Researcher: A helix-borne phenylalanine, with loops nearby, marks this site on recombination endonuclease VII from Actinomycetes.

The target sequence, possibly a single domain, is: MCETCRKKTRSKASHEARVTATYGLLAGEYDQLFKAQGGVCAGCLQPRTQRLSVDHDHKSQLVRGLLCRRCNGHVLPYSKDSPETLRRLADYLENPPALRILGKRYYQGEDKSKRKRKKRNVVR

The starting nanobody is: EVQLVESGGGLVQPGGSLRLSCAASGRTVSEIYMAWYRQAPGKGRELVAGINPLGSTNYADSVKGRFTISRDNAKNTLYLQMNSLRPEDTAVYYCVALEVLGSDEDSGEYELKLYWGQGTLVTVSS

Predicted complex (target, then binder):
């Protein structure tokens, strides 16, 4: 068996062992979910090059699907898995109270989405 | 190999509607992620709308509520219904398919390939 074949066999076996041990998925079920999702995150529908994470409901332990690190690691945890919170924030974005109460007002500061990373003064 | 052929582009007045079609071959549109991208003059390509095999959809904020992605599995065709068109929607629209070729076991990443159609021009002007 060639060196590359041995590495591929070990990596696949290690991944399947982790998925089985942690989430109880049978052999091939991760790939089945991945194909069913079209190779994209089930939350944001973005393709990712990194392996999607298996998501579970922390109360029921139910496996729900495959999510990218952003959706699984930030969006869901920061909303505390709350559909109500996510819907309320969506409504907030579409109908902001400042617009209703004050009318149009525009941010006058620096656009942080275009801000370049600050240089660090390093003495190393 | 996936082949994608777009049609339905043209000149339309602001407020008008167009329906783009993408005939696919080589893969079934219901089995892969399909999307519409667009490229306006002087800009990069941007996602407009996508649909996965489960039927979940995503839209760019600029088109949400006005555009609808759909597919007809019997005709193996992807659609983009564009309503309430604006001059800023002027662009070349591309049909895109995502194929999973395999995984890189060493890195734990998937090898993905995008297939692009030739594009169809949509011009929105009065």
């Amino acid at each position: 068996m060639c060196e590359t074949c041995r590495k591929k066999t070990r990596s696949k076996a290690s991944h399947e062992a982790r998925v089985t041990a942690t989430y109880g998925l049978l052999a091939g079920e991760y790939d089945q979910l991945f194909k069913a999702q079209g190779g994209v995150c089930a939350g944001c529908l973005q393709p990712r090059t990194q392996r999607l994470s298996v998501d579970h409901d922390h109360k029921s332990q139910l496996v729900r699907g495959l999510l990218c690190r952003r959706c699984n690691g930030h969006v869901l945890p920061y909303s505390k898995d709350s559909p109500e919170t996510l819907r309320r924030l969506a409504d907030y974005l579409e109908n902001p109270p400042a617009l209703r109460i004050l009318g149009k007002r525009y941010y006058q500061g620096e656009d942080k989405s275009k801000r370049k990373r600050k240089k660090r003064n390093v003495v190393r | 190999e996936v082949q994608l052929v777009e049609s339905g582009g043209g000149l339309v007045q602001p407020g008008g509607s167009l329906r783009l079609s993408c005939a696919a071959s080589g893969r079934t549109v219901s089995e892969i992620y399909m999307a519409w991208y667009r490229q306006a003059p002087g800009k990069g390509r941007e996602l407009v709308a996508g649909i996965n095999p489960l039927g979940s959809t995503n839209y760019a904020d600029s088109v949400k509520g006005r555009f609808t992605i759909s597919r007809d599995n019997a005709k193996n065709t992807l659609y983009l219904q564009m309503n309430s068109l604006r001059p800023e929607d002027t662009a070349v629209y591309y049909c895109v398919a995502l194929e999973v070729l395999g995984s890189d076991e060493d890195s734990g990443e998937y090898e993905l390939k995008l297939y692009w159609g030739q594009g169809t021009l949509v011009t929105v002007s009065s």

Modeller: Every structure here, and every gain, loss or tie, is a computed estimate rather than a measurement. Numbering runs sequentially along each chain, not by an antibody scheme. Each candidate alters the incumbent, the best design so far.

Researcher: In the binder's CDR3, V100 rests against that phenylalanine, F34. Which way does affinity move with V100I?

Modeller: Sharply upward, by prediction, making this the incumbent. I100 keeps target F34 and also reaches K35 and G39. Its extra carbon probably fills space that valine leaves empty.

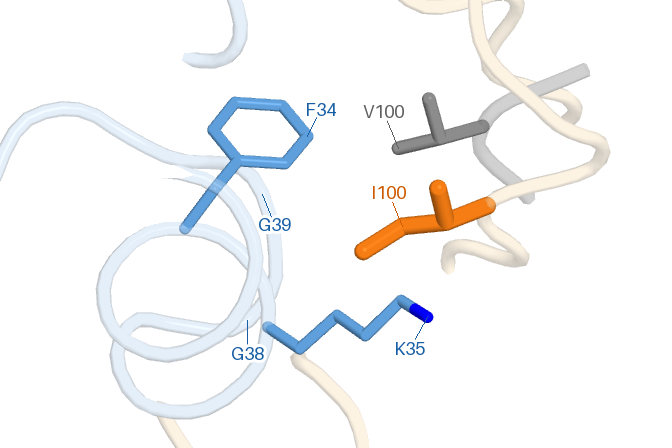
V100I beside target F34, K35, G38 and G39, with the old side chain gray, the new one orange and target residues blue. Only one of the repeated predictions is pictured each time, with dashes for its possible hydrogen bonds; only those that persist from model to model count as bonds in the text.

Researcher: D106 in CDR3 touches target K8. Predict how D106G shifts affinity.

Modeller: Affinity likely rises, and the replacement is kept. G106 only grazes target K12, H15 and E16, but binder E109 gains a salt bridge to target R51. Removing aspartate may let the loop settle differently.

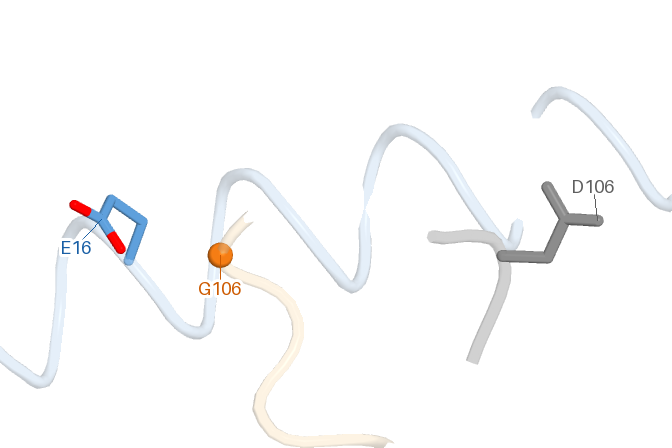
D106G near target E16, with the old binder laid onto the new pose.

Researcher: S103 in CDR3 has no steady target contact. How does S103F change affinity?

Modeller: It is predicted to raise it, so F103 carries forward. The ring lies against target S11 and K12, plausibly covering surface beyond serine's reach. Binder S107 loses its contacts with target K12 and R51, while binder E105 gains a hydrogen bond to the K12 backbone, and the backbone of binder G108 gains one to R51.

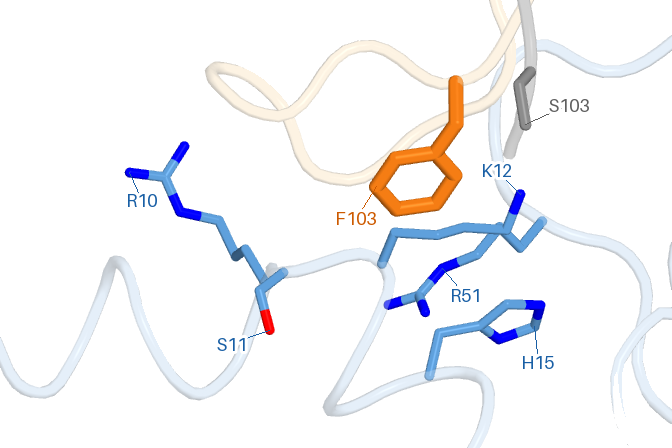
S103F near target S11, K12 and R51, with the old binder laid onto the new pose.

Researcher: L114 in CDR3 leans on target V123 and R124. Would L114D be expected to raise or lower binding?

Modeller: Lower it greatly, the predictions say, so the incumbent stands. D114 still touches V123 and forms a salt bridge with R124, but binder Y110 loses a hydrogen bond to target H15. The charge pair probably cannot repay the cost of stripping water from aspartate and giving up leucine's nonpolar surface.

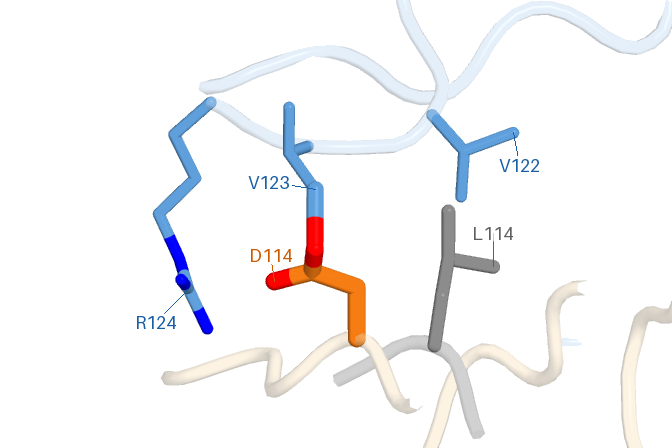
L114D beside target V122, V123 and R124.

Researcher: Y110 in CDR3 hydrogen-bonds to target H15 and D31 and nestles against Y30, F34 and R51. Where does affinity go with Y110Q?

Modeller: Steeply downward in the prediction, and the candidate cannot be placed reliably on the target. Glutamine can hydrogen-bond, but presumably cannot substitute for the ring's broad packing surface.

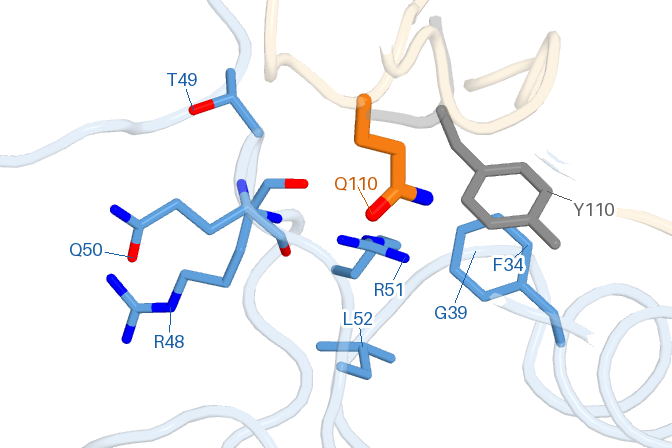
Y110Q laid onto the earlier design's pose, near target F34, T49 and R51.

Researcher: Binder F103 lies against target S11 and K12. Predict the direction for F103Y.

Modeller: Neither; modelled affinity is about the same, and F103 stays. Tyrosine keeps those contacts, touches target H15, and hydrogen-bonds to R51 and the R10 backbone. These bonds may merely replace ones made with water.

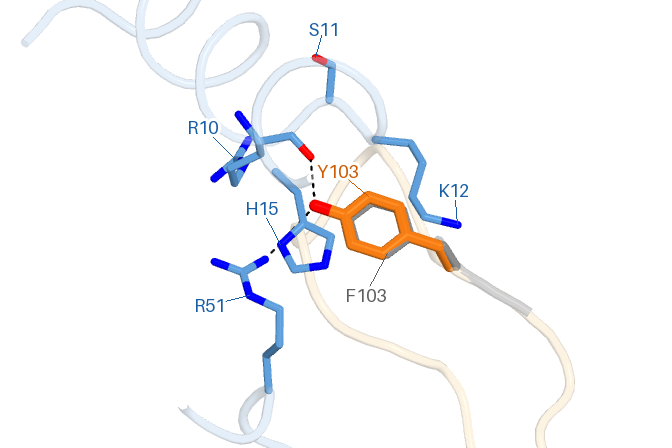
F103Y among target R10, S11, K12, H15 and R51.

Researcher: The backbone of G108 in CDR3 hydrogen-bonds to target R51. What does G108N do to affinity?

Modeller: It lowers predicted affinity. N108 bonds to target S11 and R51, but binder F103 leaves S11, and binder E105 and Y110 lose their bonds to target K12 and H15. Adding a side chain seems to unsettle the loop.

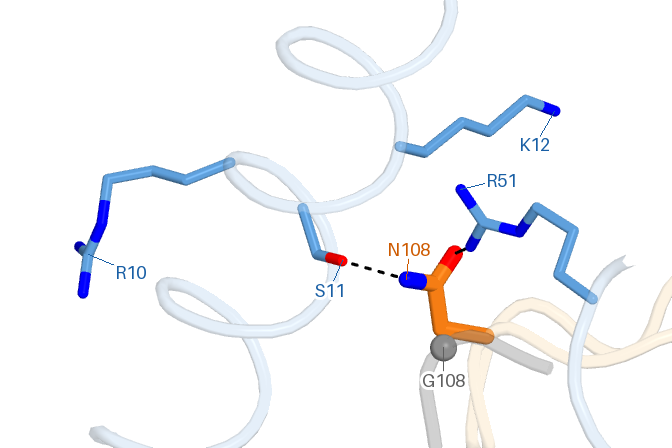
G108N near target R10, S11, K12 and R51.

Researcher: Would G108W, at that same glycine beside target R51, raise or lower binding relative to the incumbent?

Modeller: The expectation is lower. W108 merely brushes R51, and the bonds from binder E105 and Y110 to target K12 and H15 vanish again. The large ring may push the loop out of position.

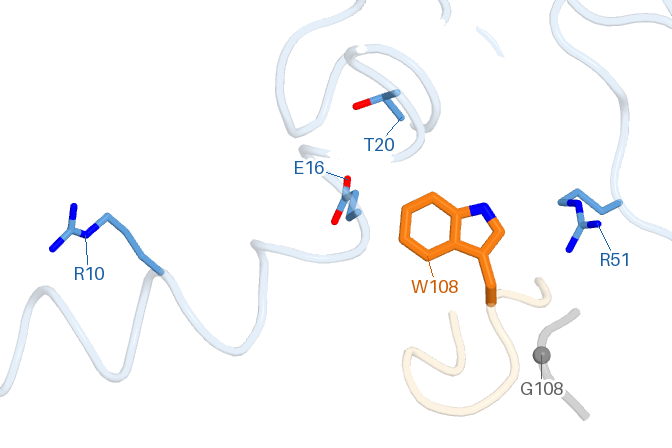
G108W near target R10, E16, T20 and R51.

Researcher: P53 in CDR2 sits against target A36, Q37 and G38. Which way does P53L move affinity?

Modeller: Far downward, as computed, with no dependable bound arrangement. Proline's compact ring probably fits this helix end while holding CDR2 in shape, whereas leucine is bulkier and more flexible.

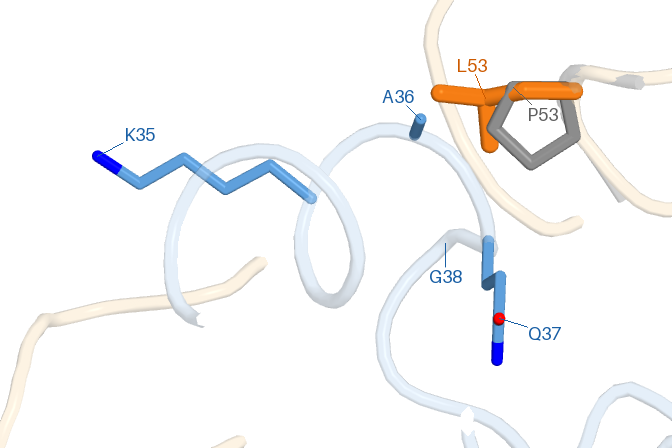
P53L beside target K35, A36, Q37 and G38.

Researcher: Y33 in CDR1 covers target G38 and V40. What shift do you predict for Y33W?

Modeller: Essentially none, so Y33 remains. Tryptophan keeps those contacts, reaches target P47 and hydrogen-bonds to the L45 backbone. Either aromatic seems adequate, and the contacts do not explain why the additions bring no gain.

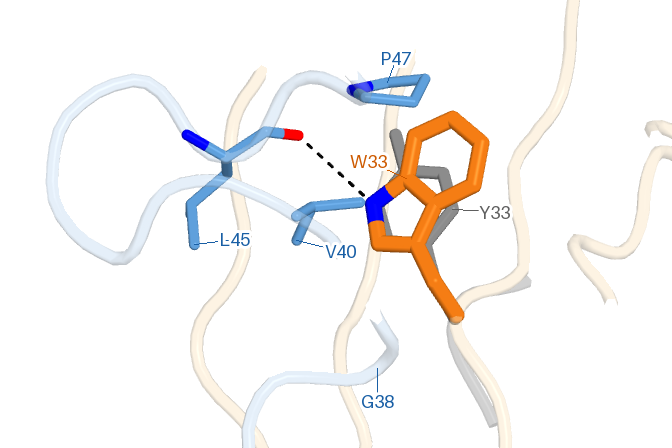
Y33W beside target G38, V40, L45 and P47.

Researcher: E105 in CDR3 hydrogen-bonds to the backbone of target K12. How does E105W change affinity?

Modeller: It is expected to lower it. W105 spreads over target K8, S11, K12 and H15, but binder F103 moves off S11 and K12, and binder G108 loses its bond to target R51. The aromatic rings may compete for the same patch.

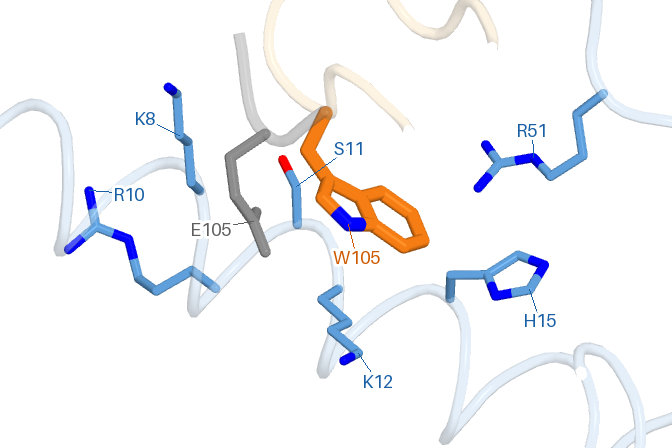
E105W near target K8, S11, K12, H15 and R51.

Researcher: L112 in CDR3 touches target F34 and V123. Should L112A raise or lower binding?

Modeller: Predicted binding falls a long way. A112 holds no steady target contact, and binder E105 and Y110 lose their bonds to target K12 and H15. Alanine is probably too short to span the nonpolar patch and brace the loop.

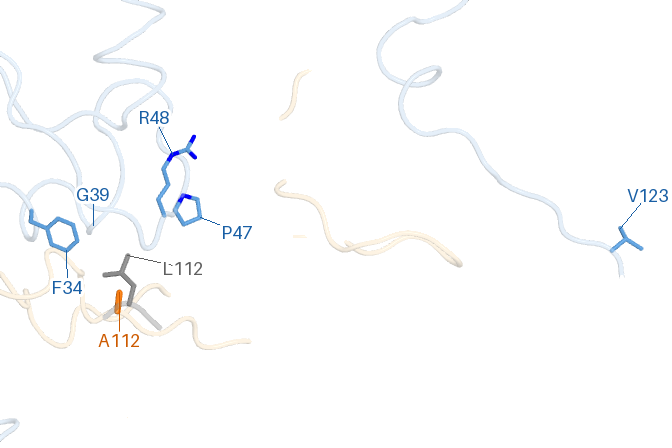
L112A near target F34, G39, P47 and V123.

Researcher: N52 in CDR2 meets target Q37 and L45. Where does N52L take affinity?

Modeller: Strongly downward, by prediction, and no trustworthy placement emerges. Asparagine's polar amide may support the CDR2 turn, though its target contacts alone do not explain the drop.

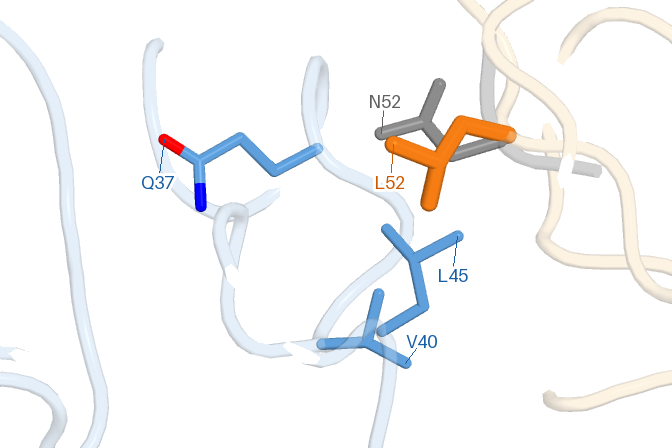
N52L beside target Q37, V40 and L45.

Researcher: In the incumbent, the backbone of G106 hydrogen-bonds to target R10. Predict the shift with G106E.

Modeller: Neither direction; computed affinity holds about level, and G106 stays. E106 has no lasting target contact. Since glutamate is tolerated, the earlier gain probably reflects a poor fit peculiar to aspartate, rather than a need for glycine or a neutral residue.

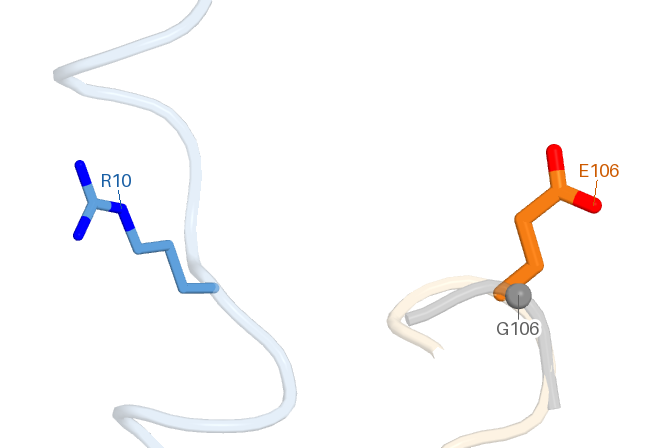
G106E near target R10.

Researcher: Binder G108 has its backbone bond to target R51. How does G108Y affect affinity?

Modeller: It lowers modelled affinity. Y108 preserves that bond and touches target R18, yet binder E105 and Y110 lose their bonds to target K12 and H15. Asparagine and tryptophan share those losses, suggesting that glycine permits a loop shape that serves its neighbours.

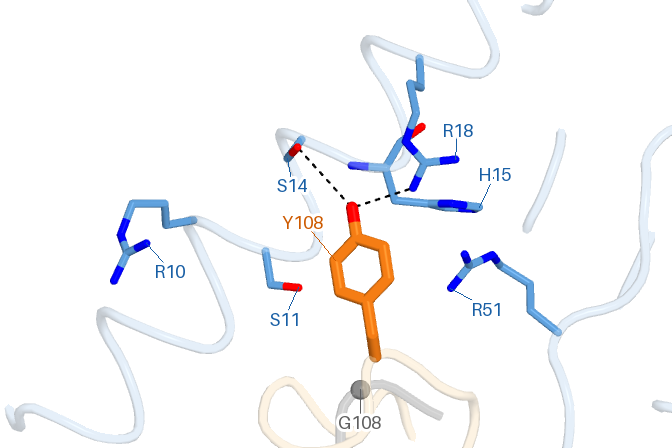
G108Y near target H15, R18 and R51.

Researcher: Which design ranks best overall?

Modeller: The one carrying V100I+D106G+S103F. It is predicted to bind far better than the start, with moderate confidence in its interface.

Its sequence is: EVQLVESGGGLVQPGGSLRLSCAASGRTVSEIYMAWYRQAPGKGRELVAGINPLGSTNYADSVKGRFTISRDNAKNTLYLQMNSLRPEDTAVYYCVALEILGFDEGSGEYELKLYWGQGTLVTVSS

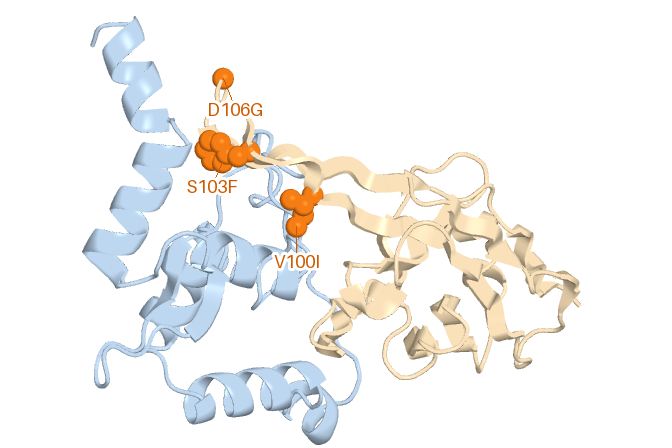
The whole final complex, with the target pale blue, the binder pale orange and side chains that differ from the start as orange spheres.

Researcher: What does this target want from a binder?

Modeller: The predictions favor nonpolar packing around target F34 and V123, supplied by binder I100, L112 and L114, with Y110 adding both a ring and hydrogen bonds. They favor phenylalanine or tyrosine at binder position 103 against target S11 and K12, alongside binder E105 and G108. Around target Q37 and G38, they favor binder N52 and P53, with tyrosine or tryptophan at 33. Binder position 106 accepts glycine or glutamate.

On the binder, they disfavor aspartate at 106 or 114, leucine at 52 or 53, tryptophan at 105, glutamine at 110, alanine at 112 and each side chain tried at 108. Added contacts appear to be worth little when they displace those of neighbouring residues.